# Fitting an antibody to a nucleotidyltransferase

The surface this antibody Fv covers on its target, a nucleotidyltransferase, has two characters: a largely helical stretch with exposed aromatic side chains, and a neighboring patch of loop and strand bearing aspartates and a lysine. Every structure and change in binding described here is computed, not measured.

Target: MEILLSALELIKNSSQELKSRFHLQSIGVFGSSARGEEDSDSDVDVLVEFEEGYVTFDNYADLMFHLEDLTGRKVDLATPDALHPRLKDRILEETVYA

Starting design: VH: EVQLVQSGAEVKKPGASVKVSCKASGYTFTDYAMHWVRQAPGQGLEWIGGIVPGIGRTKYRQKFQGRVTMTADTSTSTVYMELSSLRSEDTAVYYCARFGLYFGPEDYSDERFVWGQGTLVTVSS VL: DVQVTQSPSSLSASVGDRVTITCRSSQSLQNFAGRNYLSWYLHKPGKAPQLLIYEASNRASGVPDRFSGSGSGTDFTLTISSLQPEDFATYYCMQDRYFPATFGQGTKVEIK

Binder residues carry HC (heavy chain) or LC (light chain), and unprefixed residues are the target's. Numbering is sequential along each chain. Each step modifies the working design, the best so far, and only improvements carry forward.

## Step 1

Problem: HC Phe103 rests against Val55, Thr56, Phe57 and Tyr60, while HC Tyr32 grazes Phe57 and HC Gly54 grazes Asp58. What does HC Y32V/G54R/F103K do to binding?

Solution: It weakens predicted binding. No reliable pose emerges, but lysine's charge may suit that aromatic patch poorly.

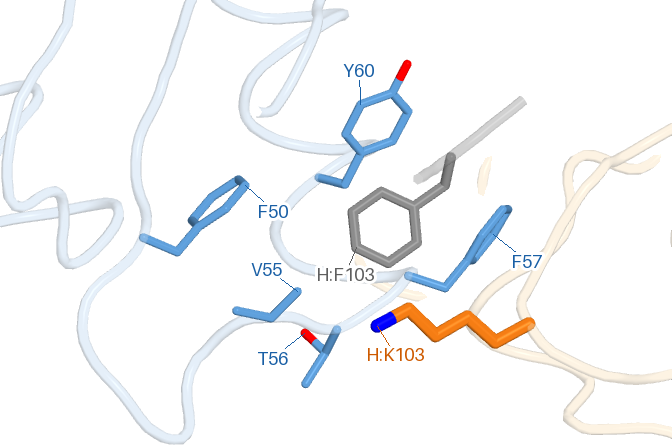
HC F103K overlaid on the earlier pose, old side chain gray and new orange, with target residues including Phe57 and Tyr60 blue. Each close-up shows one of several predicted models, with close polar atoms joined by dashes; the discussion ignores those that don't recur across predictions.

## Step 2

Problem: HC Asp31 brushes Phe57, HC Phe103 covers the aromatic patch, and HC Pro105 has no steady partner. Following HC D31V/F103R/P105N, how does the binder compare with the working design?

Solution: It is predicted to bind worse. Charge on the patch is again a suspect, though not isolated.

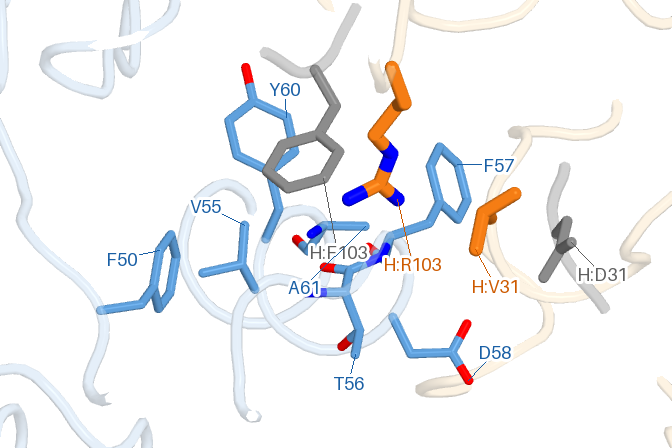
HC D31V/F103R overlaid on the earlier pose, near Phe57 and Tyr60.

## Step 3

Problem: HC Asp31 only skims Phe57. What's the predicted effect of HC D31I alone?

Solution: Negative. So faint a contact doesn't explain the loss.

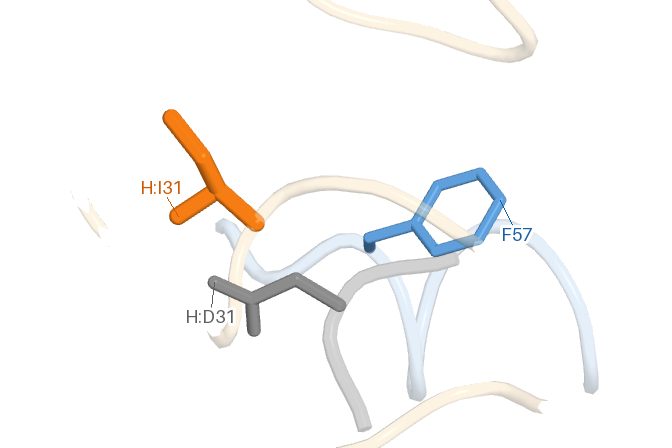
HC D31I beside Phe57.

## Step 4

Problem: LC Phe32 leans on Phe30, while LC Tyr98 hydrogen-bonds to Asp43 and lies against it and Lys74. Does LC F32V/Y98E leave binding intact?

Solution: No, it impairs modelled binding. Valine may cover too little surface, and glutamate may repel Asp43.

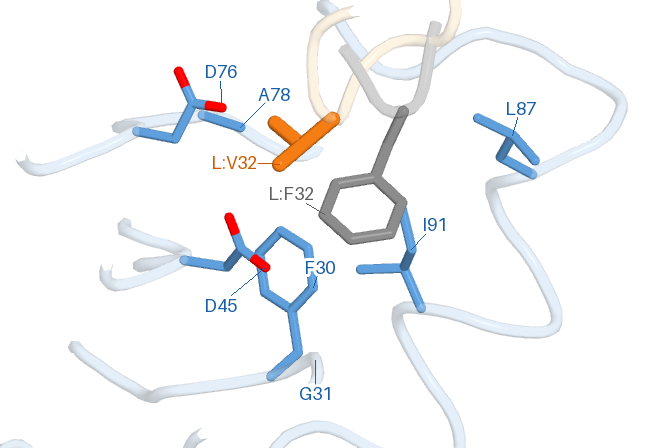
LC F32V with Phe30, Asp76 and Ala78.

## Step 5

Problem: HC Phe103 covers the aromatic patch, LC Asn31 grazes Asp76, and LC Phe99 meets Phe65 while making a backbone hydrogen bond to Lys74. What does HC F103S with LC N31L/F99T do to binding?

Solution: Computed binding weakens. Trading two rings for small polar groups probably sacrifices packing.

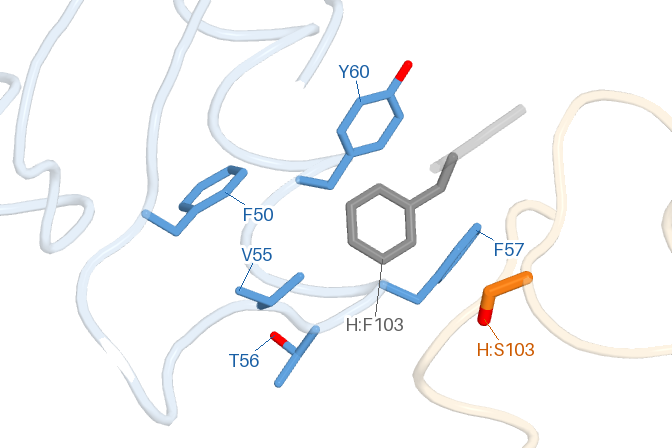
HC F103S overlaid on the earlier pose, near Phe57 and Tyr60.

## Step 6

Problem: LC Asn31 just reaches Asp76. Following LC N31S, how does the binder compare?

Solution: It is expected to bind worse than the working design, although the swap is conservative. The contacts offer no clear reason.

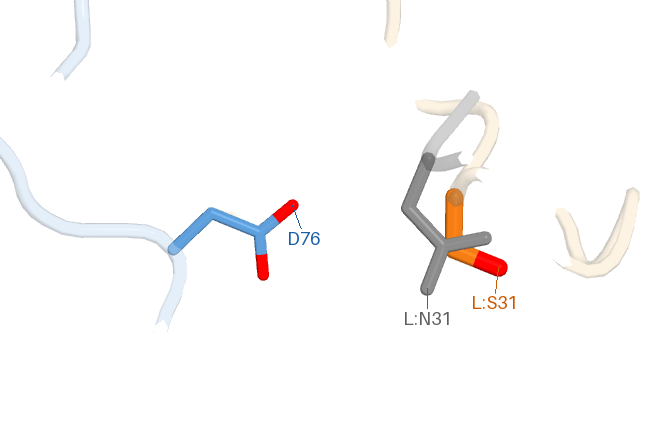
LC N31S overlaid on the earlier pose, beside Asp76.

## Step 7

Problem: HC Ala33 lightly touches Phe57. What's the modelled effect of HC A33W?

Solution: Negative. Tryptophan may be too large for the space alanine occupies.

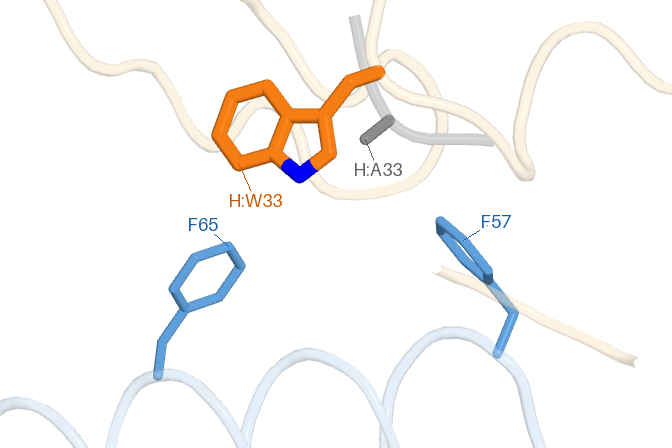
HC A33W with Phe57 and Phe65.

## Step 8

Problem: HC Ile55 sits against Asp58 and Asp62, and LC Arg97 forms salt bridges with Asp43 and Asp76. Does HC I55H with LC R97Y leave binding intact?

Solution: No, predicted binding suffers. Neutral tyrosine cannot form those bridges, a plausible cost, though histidine may contribute too.

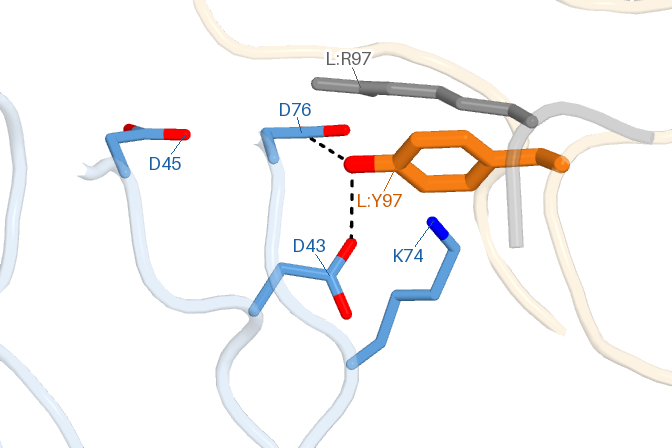
LC R97Y with Asp43 and Asp76.

## Step 9

Problem: HC Phe103, in CDR-H3, contacts Val55, Thr56, Phe57 and Tyr60. What does HC F103M do to binding?

Solution: It strengthens predicted binding and joins the working design. Methionine keeps all four partners, and its flexible, nonpolar chain may settle among them more comfortably.

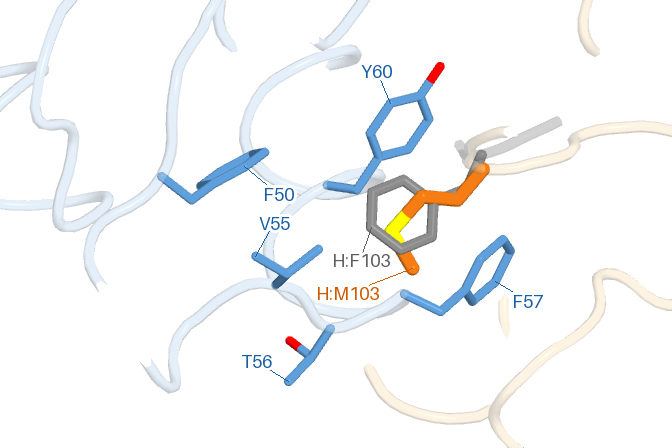
HC F103M with Val55, Thr56, Phe57 and Tyr60.

## Step 10

Problem: HC Asp31 skims Phe57, and HC Gly104 skims Ala82. Following HC D31L/G104I, how does the binder compare?

Solution: It is predicted to bind far worse. A branched residue in place of glycine could distort CDR-H3, and replacing the aspartate was already costly in step 3.

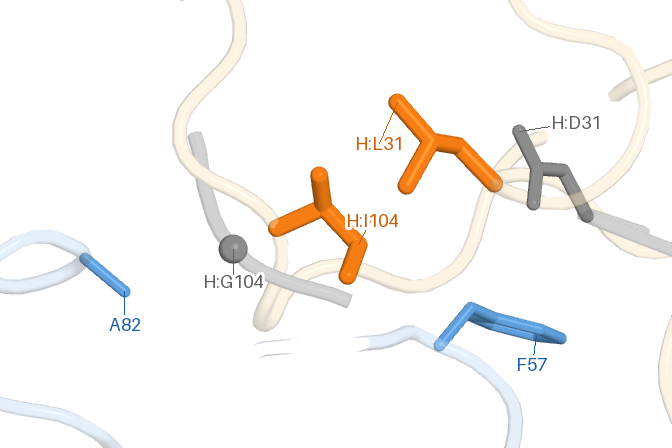
HC D31L/G104I with Phe57 and Ala82.

## Step 11

Problem: HC Arg57 lies on Phe65 and pairs with Asp69, while HC Gly104 brushes Ala82. What's the computed effect of HC R57Y/G104T?

Solution: Strongly negative. Losing the salt bridge, glycine's backbone freedom or both could account for it.

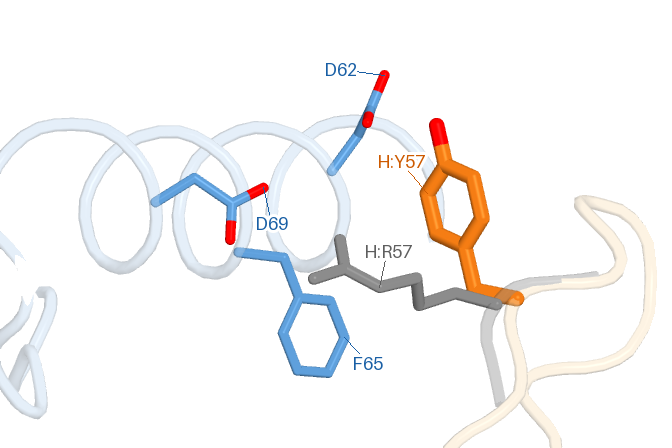
HC R57Y overlaid on the earlier pose, near Phe65 and Asp69.

## Step 12

Problem: HC Val52 nestles among Phe57, Ala61 and Phe65, and HC Tyr102 makes a backbone hydrogen bond to Tyr60. Does HC V52L/Y102V leave binding intact?

Solution: No, it impairs modelled binding. Leucine may crowd its neighbors, or valine may shift the loop's backbone.

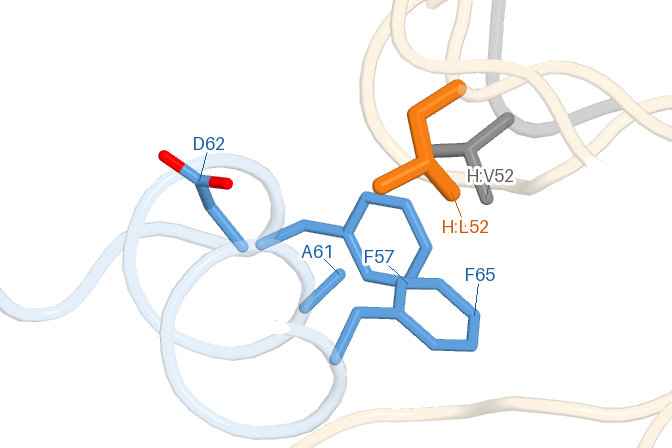
HC V52L with Phe57, Ala61 and Phe65.

## Step 13

Problem: HC Met103 now covers the patch around Phe57 and Tyr60. What does HC M103L do to binding?

Solution: It weakens predicted binding. Leucine is also nonpolar, so shape seems to matter alongside greasiness.

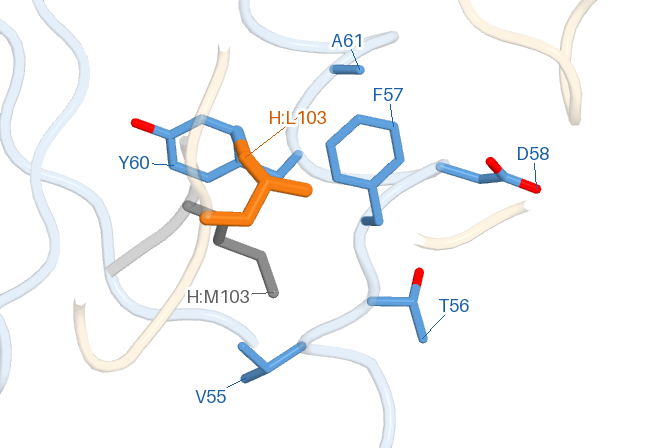
HC M103L with Val55, Phe57 and Tyr60.

## Step 14

Problem: HC Met103 occupies the same patch, and LC Asn31 grazes Asp76. Following HC M103F with LC N31D, how does the binder compare?

Solution: It is expected to bind far worse. The reversion undoes step 9, and the new aspartate may repel Asp76.

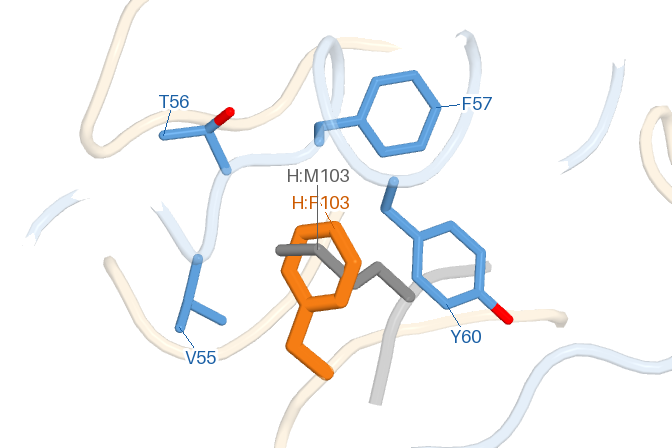
HC M103F with Val55, Thr56, Phe57 and Tyr60.

## Step 15

Problem: HC Asp107 has no lasting contact with the target. What's the predicted effect of HC D107S?

Solution: Negative. The contacts leave this unexplained.

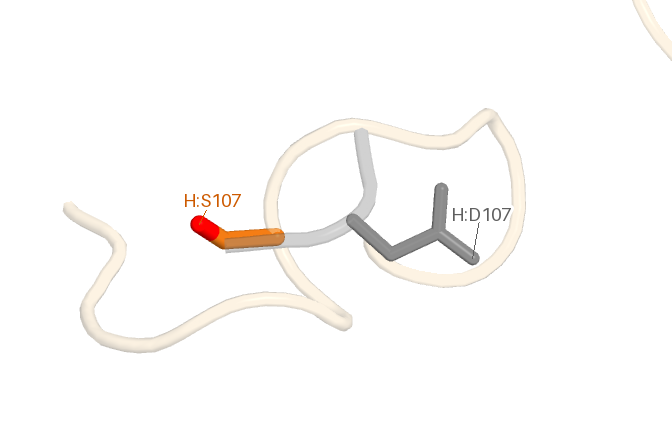
HC D107S overlaid on the earlier pose, with no target residue close enough to draw.

## Step 16

Problem: HC Ala33 brushes Phe57, HC Ile55 meets Asp58, Ala61 and Asp62, and HC Tyr102 has its backbone bond to Tyr60. Does HC A33F/I55W/Y102R leave binding intact?

Solution: No, computed binding falls sharply. Two bulky new rings may overcrowd the helical face, though the arginine could share the blame.

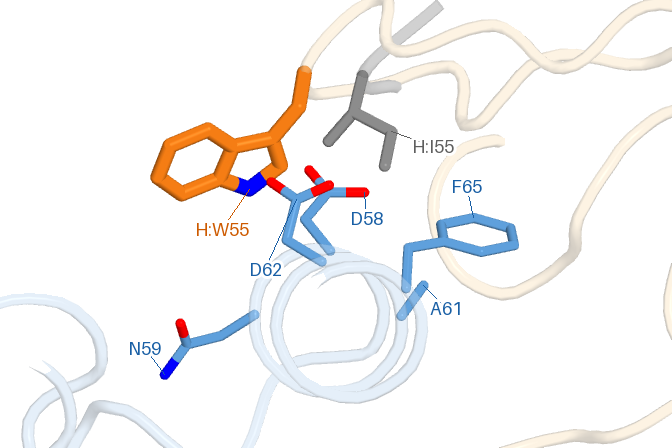
HC I55W with Asp58, Ala61 and Asp62.

## Step 17

Problem: HC Met103 covers the aromatic patch, LC Tyr98 hydrogen-bonds to Asp43 and rests on Lys74, and LC Pro100 grazes Lys74. What does HC M103F with LC Y98R/P100S do to binding?

Solution: It greatly strengthens predicted binding, and all three swaps are kept. LC Arg98 forms a salt bridge with Asp43 and still lies against Lys74. LC Ser100 has no steady partner, LC Phe99 loses its backbone bond to Lys74, and HC Phe103 meets the usual four residues.

Since phenylalanine trailed methionine in step 9, the gain probably comes from the light-chain pair. A positive charge facing aspartate is the most natural explanation, but neither swap is tested alone.

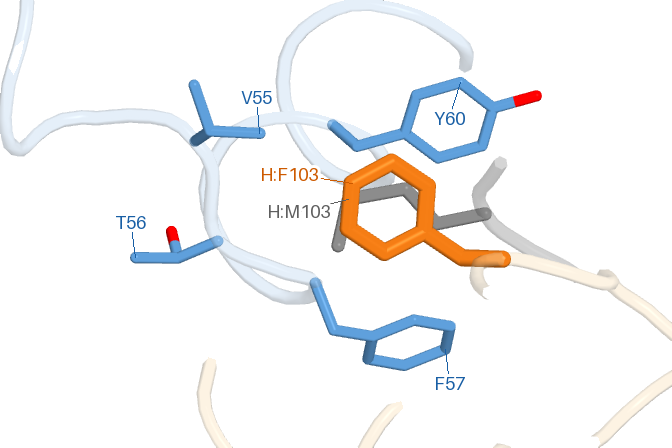
HC M103F with Val55, Thr56, Phe57 and Tyr60.

## Step 18

Problem: HC Thr30 lightly touches Phe57 and Asp58, while HC Asp107 lacks a steady partner. Following HC T30N/D107S, how does the binder compare?

Solution: It is predicted to bind better, and both swaps stay. HC Asn30 keeps the same faint contacts and HC Ser107 gains none, but HC Leu101 now reaches Ala61, suggesting a subtle loop adjustment. HC D107S alone hurt in step 15, so the accompanying swap or the changed background may matter.

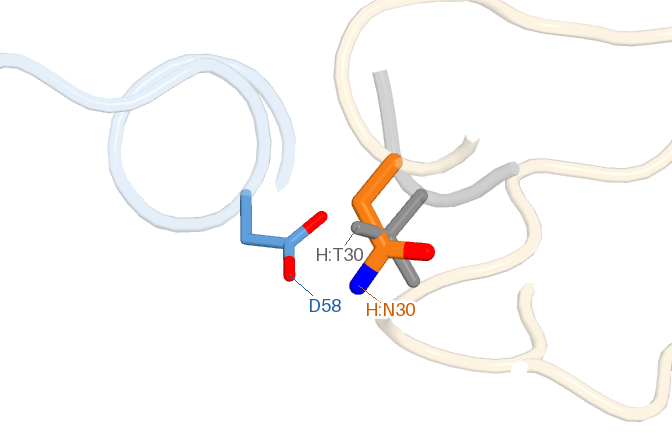
HC T30N beside Asp58.

## What this target wants

The design from step 18 is the best overall, with a confidently modelled interface and far better predicted binding than the start. It carries HC T30N/D107S and LC Y98R/P100S.

Final design: VH: EVQLVQSGAEVKKPGASVKVSCKASGYTFNDYAMHWVRQAPGQGLEWIGGIVPGIGRTKYRQKFQGRVTMTADTSTSTVYMELSSLRSEDTAVYYCARFGLYFGPESYSDERFVWGQGTLVTVSS VL: DVQVTQSPSSLSASVGDRVTITCRSSQSLQNFAGRNYLSWYLHKPGKAPQLLIYEASNRASGVPDRFSGSGSGTDFTLTISSLQPEDFATYYCMQDRRFSATFGQGTKVEIK

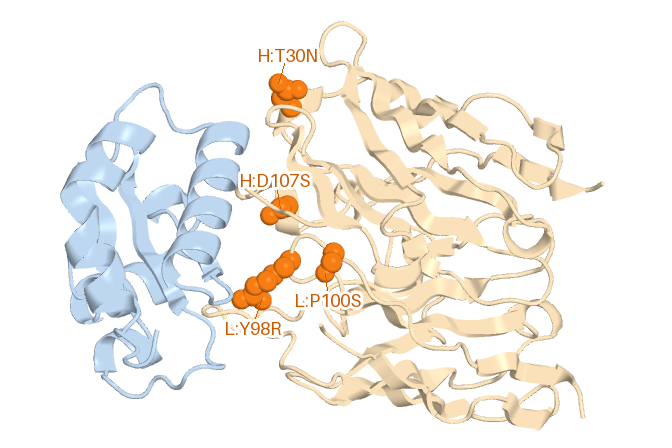
The final complex, target pale blue and binder pale orange, with side chains that differ from the start as orange spheres.

On the helical face, the predictions favor well-fitted nonpolar side chains: HC Val52, HC Ile55, HC Leu101 and LC Phe99 around Phe57, Ala61 and Phe65. HC position 103 takes phenylalanine or methionine, with leucine trailing methionine. LC Phe32 covers another nonpolar cluster, formed by Phe30, Ala78, Leu83 and Ile91.

Opposite the aspartates that form salt bridges, they favor arginine. HC Arg57 pairs with Asp69, and in the final model LC Arg97 and LC Arg98 each engage both Asp43 and Asp76.

They disfavor large rings at HC position 33, greasy replacements for HC Asp31, and the tested changes to LC Asn31. With less certainty, because those swaps came in groups, they also argue against charged or small polar residues at HC position 103 and branched residues in place of HC Gly104.